Engineering a nanobody against a GyrI-like protein

The target was a GyrI-like domain-containing protein from Hyphomicrobiales: MTIETIEVVETPYLYVDGEAPMDPALISREMDKAFTRLTAFLNAQKVTPEGSPMVVYHDYDPEKMVFRAAMHVSKTDACKAVGDVKADATPGGPVYTFTHIGPYSTLRDAYVAAESELAREGKILGIPTWEVYANDPARTRESELRTDVYSVVTAT

The starting binder was a nanobody: QVQLQESGGGLVQPGGSLRLSCAASGLLSSINVTSWYRQAPGKERELVATTRLNDGRTQYADSVKGRFTISRDNAKNTVSLQMNSLKPEDTAVYYCNLNDYSARSPGNYWGQGTQVTVSS

A model of the two together, with the target as the first chain:
């Protein structure tokens, strides 16, 4: 696994807020619920997402996992946010990126490796950090799941 | 893999001060949030203070704001809670907590706690 720095363009997304206790099974359940709600909204509004499902970590709570279940959309479609479906944008500029191939239960190992590499240079992952789920877990073996991670480059 | 050890608790008179320390063993480059919680007998555990690694942001419970200060020493892998102007209401077991928001496989680590007693 290799961490890279790339340039990205600020990109709008629609999202549903989610939260769960710090328990992987409950987190997975709440993420599924949030994506189900978001997908129903996108279908009702005739929005075609511009990429794979993603989770955005915009903030950190000491008592619970908080997250945004999200899909990149056009600027026009981002204006359709209403009620519990909100809009924001992934930031433009330099980001760290790395890829995990394997079960979601081992994604933490990729974070540890990336953060260890950055720490040697006095650097850390930033806020926001977002995970893009490149392939469908319903149609993909766990050992072949691909998760692409992006994180804002910050000075420490 | 990550282990936490609190220290610095004890008996102190009202108006006094204590400094709690939480030492972490293991690689913590993936730990995002460190917090102090407390639990008094017969009460629910409550958040006291929090600090975030990524931006150093701190938060405090209203009941301790202005009296307690959380600080972090990344080189020593320690987090401290300076407690001034202590009151009998601050009597509790204080716990250190570290959260690692590494996506769908988070780490959540707790110390065993250290007793703080504010009494004459």
């Amino acid at each position: 696994m290799t961490i890279e720095t790339i340039e990205v363009v600020e990109t709008p997304y629609l999202y549903v807020d989610g939260e769960a206790p710090m328990d992987p099974a409950l987190i997975s359940r709440e993420m599924d619920k949030a994506f189900t709600r978001l997908t129903a909204f996108l279908n009702a509004q005739k929005v075609t997402p511009e990429g794979s499902p993603m989770v955005v970590y915009h903030d950190y709570d000491p008592e619970k996992m908080v997250f945004r279940a999200a899909m990149h959309v056009s600027k026009t479609d981002a204006c359709k946010a209403v009620g519990d479906v909100k809009a924001d944008a992934t930031p433009g500029g330099p980001v760290y990126t790395f890829t995990h191939i394997g079960p979601y239960s081992t994604l933490r190992d990729a974070y540890v490796a990336a953060e260890s590499e950055l720490a040697r240079e006095g650097k850390i992952l930033g806020i926001p950090t977002w995970e893009v789920y490149a392939n469908d877990p319903a149609r993909t073996r766990e050992s072949e799941l691909r998760t692409d991670v992006y994180s804002v480059v910050t000075a420490t | 893999q990550v282990q936490l050890q609190e220290s610095g608790g004890g008996l102190v008179q009202p108006g006094g001060s204590l400094r709690l320390s939480c030492a972490a063993s293991g690689l913590l480059s993936s730990i995002n949030v460190t917090s102090w919680y407390r639990q008094a007998p017969g009460k629910e555990r409550e958040l006291v203070a929090t600090t975030r690694l990524n931006d150093g942001r701190t938060q405090y419970a209203d009941s301790v704001k202005g009296r307690f200060t959380i600080s972090r020493d990344n080189a020593k892998n320690t987090v401290s809670l300076q407690m001034n102007s202590l009151k009998p209401e601050d009597t509790a077991v204080y716990y250190c907590n570290l959260n690692d928001y590494s996506a769908r496989s988070p780490g959540n680590y707790w110390g065993q706690g250290t007793q703080v007693t504010v009494s004459s």

The site on the target combined hydrophobic and aromatic residues from helices and strands (Ile27, Met31, Tyr57, Met65, Tyr111), a loop carrying Asp59, Tyr60 and Pro62, and the charged helical residues Arg108 and Glu115. Both chains are numbered sequentially, without an antibody numbering scheme. All structures and effects on binding were computed, and none was measured. The starting nanobody could not be placed reliably on the target.

Mutant 1. N99Y and P106K changed the binder's third binding loop, CDR3, where neither old residue had assignable contacts. The predicted strength of binding shrank. The binder still had no settled position, so contacts could not explain the decline, and both swaps were dropped.

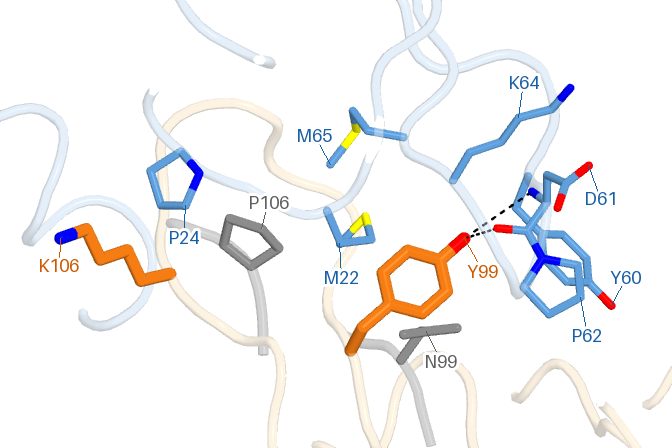
N99Y and P106K are shown near target Met22, Pro24 and Pro62, with old side chains gray, new ones orange and target residues blue. Each close-up shows one of several predicted models, with close polar atoms joined by dashes; the text goes by what most predictions agree on, which may be fewer bonds.

Mutant 2. R104K and S105D replaced two other CDR3 residues of the starting design, also without known partners. The computed verdict was beneficial, and this became the best design so far. A defined complex emerged, with binder Lys104 lying against target Met31, Tyr104 and Tyr133. Binder Asp105 met target Ser105 and Arg108 and hydrogen-bonded to the backbone of Leu107 and Arg108. Carboxylates suit the exposed amides at the start of a helix, and lysine may have fitted better than the broader arginine, but neither swap was tested alone.

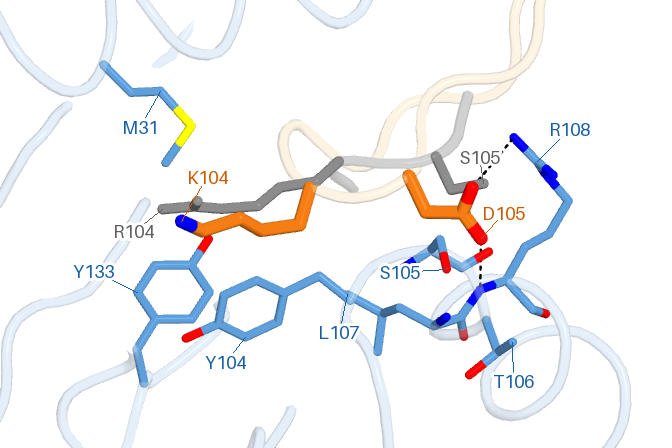
R104K and S105D are shown with target Met31, Tyr104, Arg108 and Tyr133.

Mutant 3. S30N altered a CDR1 serine hydrogen-bonded to target Glu115 and the Leu125 backbone. R52T removed a CDR2 arginine that formed a salt bridge with target Asp59, leaned on Tyr60 and bonded to its backbone. The modelled grip loosened greatly, and the pair was discarded. No dependable arrangement remained. Threonine may have been too short to cover target Tyr60, or asparagine unable to reproduce the serine's bonds.

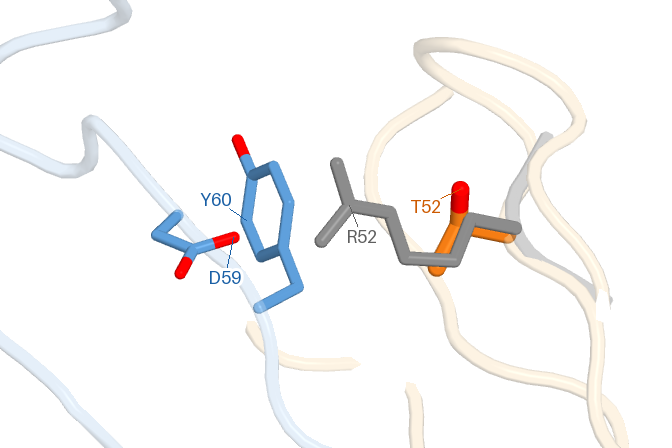
R52T is laid onto the earlier design's pose beside target Asp59 and Tyr60.

Mutant 4. R57Q changed an arginine that only grazed target Asp59. A103G removed a methyl group nestled among target Met31, Tyr57 and Met65, on a residue whose backbone bonded to Tyr57. The swaps seemed to diminish predicted affinity and were not kept. The binder's placement became uncertain, perhaps because glycine left hydrophobic space empty and made the loop more flexible.

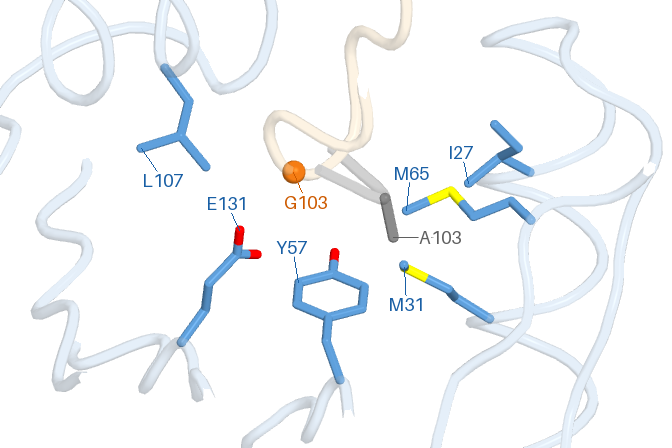
A103G is shown among target Met31, Tyr57 and Met65.

Mutant 5. L27I reshaped a CDR1 leucine resting on target Val112 and Ser116, while K104Y replaced the lysine against target Met31, Tyr104 and Tyr133. Computed binding strength shrank, so the best design so far stood. New contacts could not be assigned. A rigid ring may have fitted poorly where a flexible lysine had lain, although the branching of isoleucine could also have mattered.

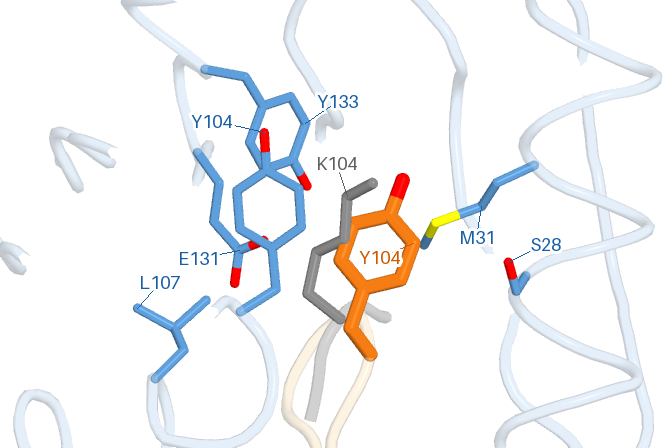
K104Y is shown with target Met31, Tyr104 and Tyr133.

Mutant 6. I31S replaced a CDR1 isoleucine touching target Tyr60, Tyr111 and Thr129, and P106Y replaced a proline set against target Pro24 and Ile27. The predicted verdict was strongly detrimental, and both were rejected. With no credible complex to inspect, the plausible causes were lost hydrophobic contact in CDR1 and the loss of proline's restraint on CDR3.

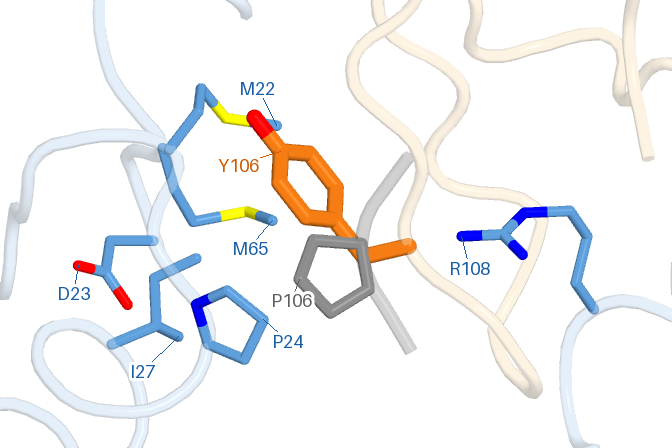
P106Y is laid onto the earlier design's pose near target Pro24 and Ile27.

Mutant 7. I31D and P106D put aspartate in place of the same isoleucine, beside the target's tyrosines, and the same proline, beside target Pro24 and Ile27. The predicted grip loosened sharply, and neither swap survived. The complex was again ill-defined. Burying a charge without a partner is costly, which could apply at either position.

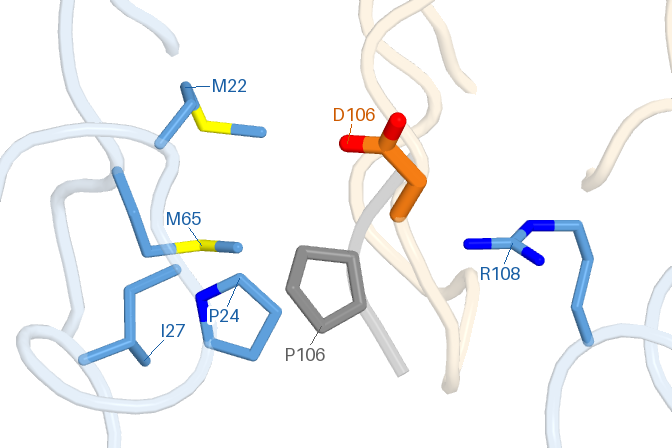
P106D is laid onto the earlier design's pose near target Pro24, Ile27 and Met65.

Mutant 8. Q59F changed a CDR2 glutamine that brushed target Pro62, and K104W replaced the lysine beside target Met31, Tyr104 and Tyr133. The pair seemed to diminish modelled affinity severely and was set aside. No clear binding position was found. Together with mutant 5, this suggested that large rings did not suit binder position 104, though each had come with a second swap.

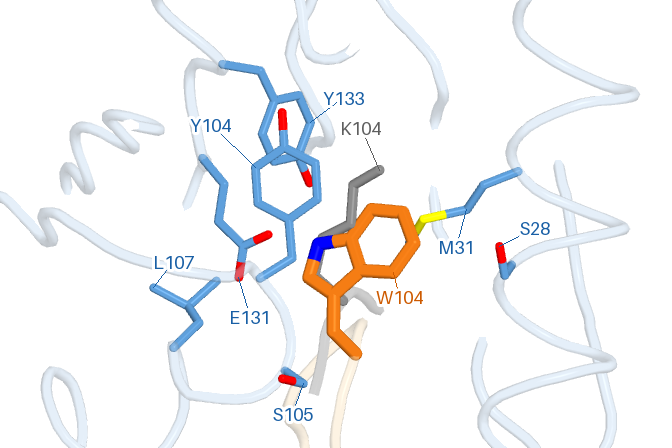
K104W is shown with target Met31, Tyr104 and Tyr133.

Mutant 9. V33Y enlarged a CDR1 valine lying on target Tyr60 and Pro62, while P106F replaced the proline against target Pro24 and Ile27. The expected strength of binding shrank greatly, and the mutant was abandoned. The binder lost its defined placement, possibly because one or both rings crowded surfaces that compact residues already covered.

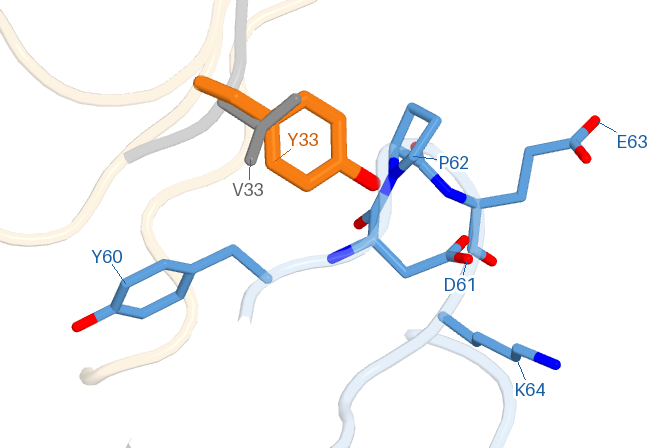
V33Y is laid onto the earlier design's pose beside target Tyr60 and Pro62.

Mutant 10. S35F and R57S changed binder residues in only faint contact with target Pro62 and Asp59, respectively. The computed verdict was highly detrimental, and neither was retained. No trustworthy contacts remained to explain it. One possibility is that phenylalanine obstructed the target loop, since a lightly engaged serine need not have spare room around it.

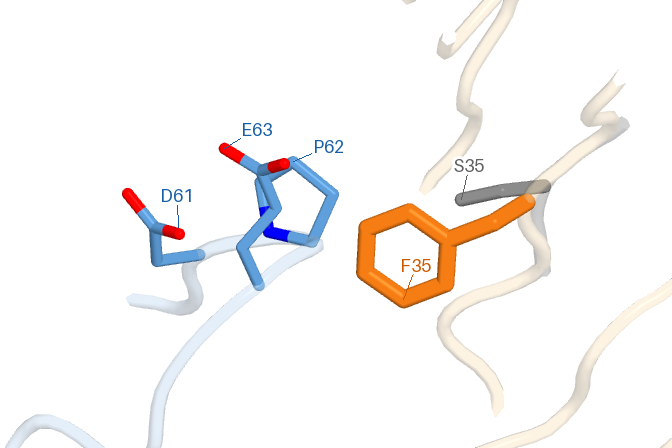
S35F is laid onto the earlier design's pose near target Asp61, Pro62 and Glu63.

Mutant 11. S102F replaced a CDR3 serine hydrogen-bonded to target Glu131, and G107S replaced a glycine just within reach of target Met22. The modelled grip loosened markedly, so both were dropped. The binding arrangement was unresolved. Phenylalanine may have been too bulky, or the loop may have needed a backbone shape that glycine adopts most easily.

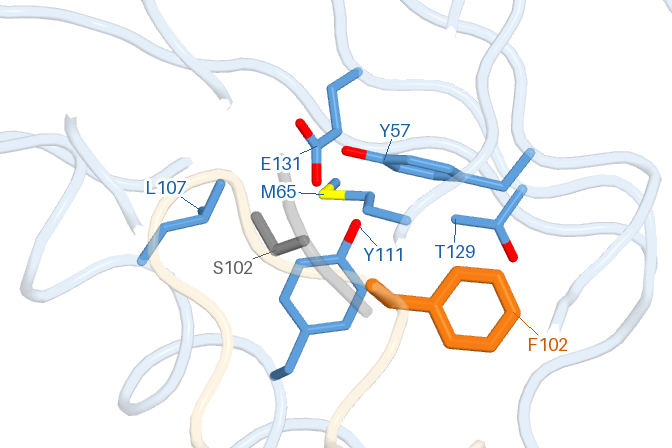
S102F is shown with target Tyr57, Tyr111 and Glu131.

Mutant 12. N54S shortened a CDR2 asparagine that touched target Ile127 and bonded to the Leu125 backbone. D105Y replaced the aspartate that met target Ser105 and Arg108 and bonded to the backbone of Leu107 and Arg108. The swaps seemed to leave predicted affinity about intact, and mutant 2 remained the best design so far. Binder Ser54 kept the old contacts and added target Gly126, whereas binder Tyr105 touched only target Ser105. Among other shifts, binder Arg52 lost its salt bridge and binder Tyr37 gained a bond to the target's Pro62 backbone. Gains may have offset losses, and the aspartate's bonds were apparently dispensable.

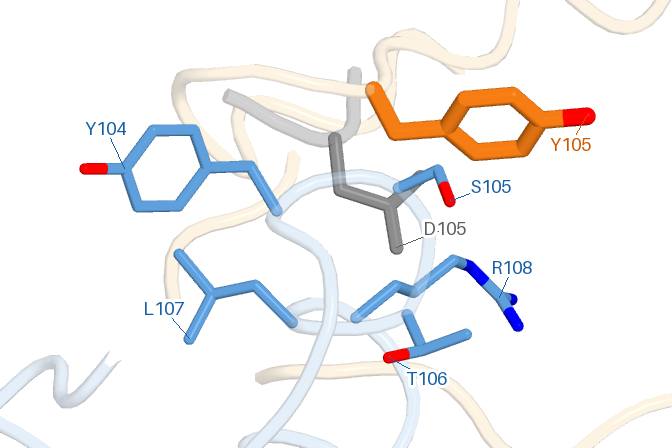
D105Y is shown with target Ser105, Leu107 and Arg108.

Mutant 13. I31M replaced the isoleucine on target Tyr60, Tyr111 and Thr129, and A103V enlarged the alanine among target Met31, Tyr57 and Met65. Predicted binding strength grew, and both swaps were carried forward. Binder Met31 kept the isoleucine's partners and reached target Tyr57. Binder Val103 preserved the alanine's contacts, including the backbone bond, and added target Ile27, Val55 and Phe67. Fuller occupation of this hydrophobic pocket probably outweighed the contacts lost at binder Tyr101 and Asp105, though the credit could not be divided between the swaps.

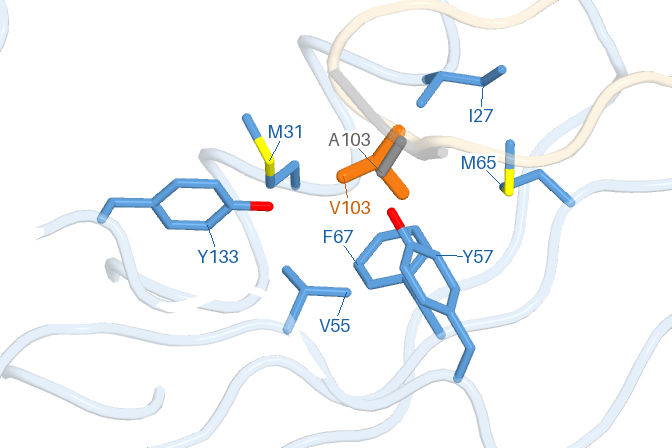
A103V is shown among target Ile27, Met31, Val55, Tyr57 and Phe67.

Mutant 14. S35D placed a charge on the serine position bordering target Pro62, and G107K did so where glycine skimmed target Met22 and Arg108. The modelled verdict was strongly detrimental, and mutant 13 stood. The binder could no longer be positioned reliably. As in mutants 10 and 11, larger residues may have lacked room, and lysine might also have been repelled by target Arg108.

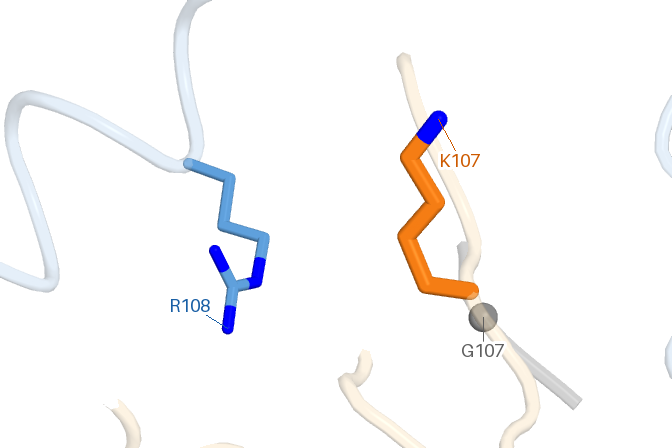
G107K is shown beside target Arg108.

Mutant 15. S29T added a methyl group to a CDR1 serine touching target Tyr111, while D100I removed a CDR3 aspartate salt-bridged to target Arg108. The predicted grip tightened greatly, making this the best design so far. Binder Thr29 contacted target Tyr111 and Arg108, and binder Ile100 also lay against that arginine. The salt bridge disappeared, as did hydrogen bonds from binder Ser102 to target Glu131 and from binder Asp105 to the target's Arg108 backbone. Exposed ion pairs often contribute little because water competes for them, so nonpolar contact with the long arginine side chain may have been worth more.

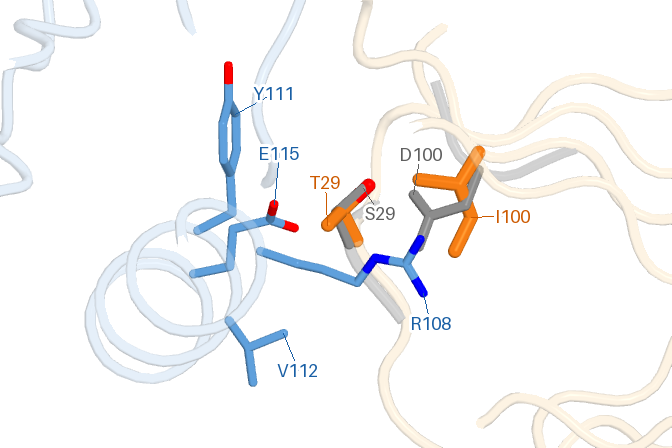
S29T and D100I are shown with target Arg108 and Tyr111.

Mutant 16. L28V shortened a leucine at the edge of target Val112, and N54T replaced the asparagine then resting on target Tyr60 and Ile127. The pair seemed to leave computed affinity essentially intact and was not adopted. Binder Val28 grazed target Val112 and Glu115, and binder Thr54 kept the asparagine's partners, although binder Tyr101 slipped off target Val66. The largely unchanged packing probably explained the tolerance.

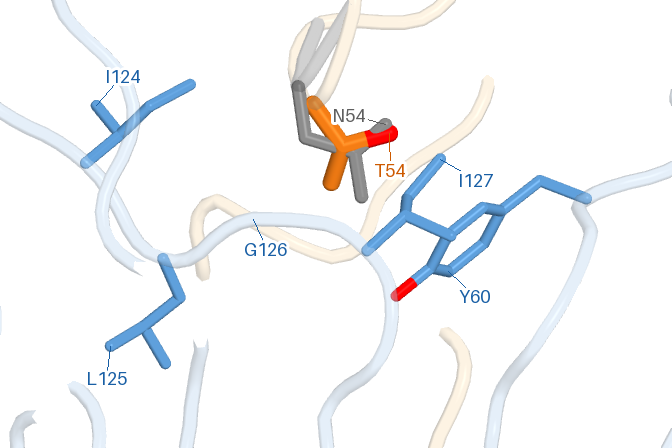
N54T is shown with target Tyr60, Leu125 and Ile127.

Mutant 17. R52Y replaced the arginine that paired with target Asp59 and both touched and hydrogen-bonded to Tyr60. N99L replaced an asparagine that touched target Met22 and bonded to the Pro62 backbone. The predicted strength of binding grew, and both were kept. Binder Tyr52 retained only the packing against target Tyr60, while binder Leu99 covered target Met22 and Pro62. The backbone of that proline gained a bond from the binder's framework Tyr37. Nonpolar contact again seemed to compensate for lost polar bonds. Tyrosine may have supplied bulk that threonine lacked in mutant 3, and leucine may have fitted better than the ring in mutant 1.

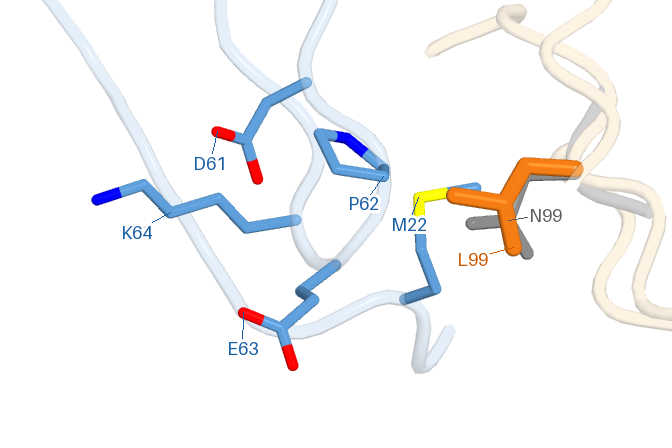
N99L is shown with target Met22 and Pro62.

Mutant 17 was the best design overall, predicted to bind far better than the start and through a well-defined interface. It carried S29T, I31M, R52Y, N99L, D100I, A103V, R104K and S105D.

Its sequence was: QVQLQESGGGLVQPGGSLRLSCAASGLLTSMNVTSWYRQAPGKERELVATTYLNDGRTQYADSVKGRFTISRDNAKNTVSLQMNSLKPEDTAVYYCNLLIYSVKDPGNYWGQGTQVTVSS

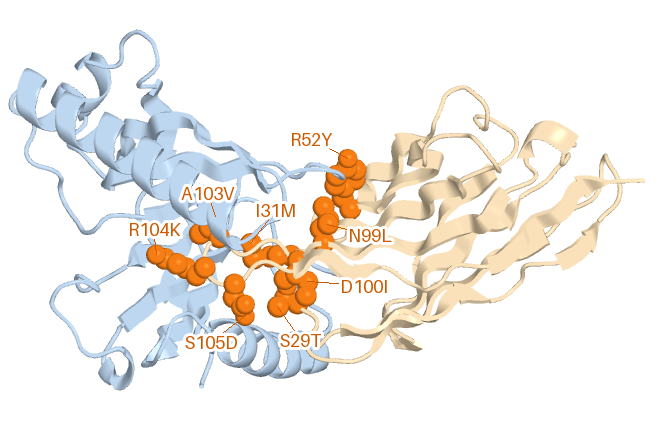
The final complex shows the target in pale blue, the binder in pale orange and side chains differing from the start as orange spheres.

Against this target, the predictions favored hydrophobic side chains of moderate size. Binder Val103 filled the pocket around target Met31, Tyr57 and Phe67, and binder Met31 reached target Tyr57 and Tyr111. Binder Thr29 and Ile100 lay against target Arg108, while binder Leu99 and the larger Tyr52 covered target Pro62 and Tyr60, respectively. A flexible lysine suited binder position 104. Polar support came from binder Ser30 at target Glu115, binder Tyr101 along the target backbone, and binder Arg57 and Asp105, which ended in salt bridges with target Asp59 and Arg108. Binder positions 28, 54 and 105 tolerated the alternatives tried.

The predictions disfavored binders with serine or aspartate at 31, threonine at 52, glycine at 103, rings at 104, replacements for Arg57 or Pro106, or larger residues at 33, 35, 102 and 107. Because swaps always came in pairs, each of these preferences remains an inference. Taken together, they favored modestly extending nonpolar contact, even at the cost of a salt bridge, while preserving the proline and glycine of CDR3.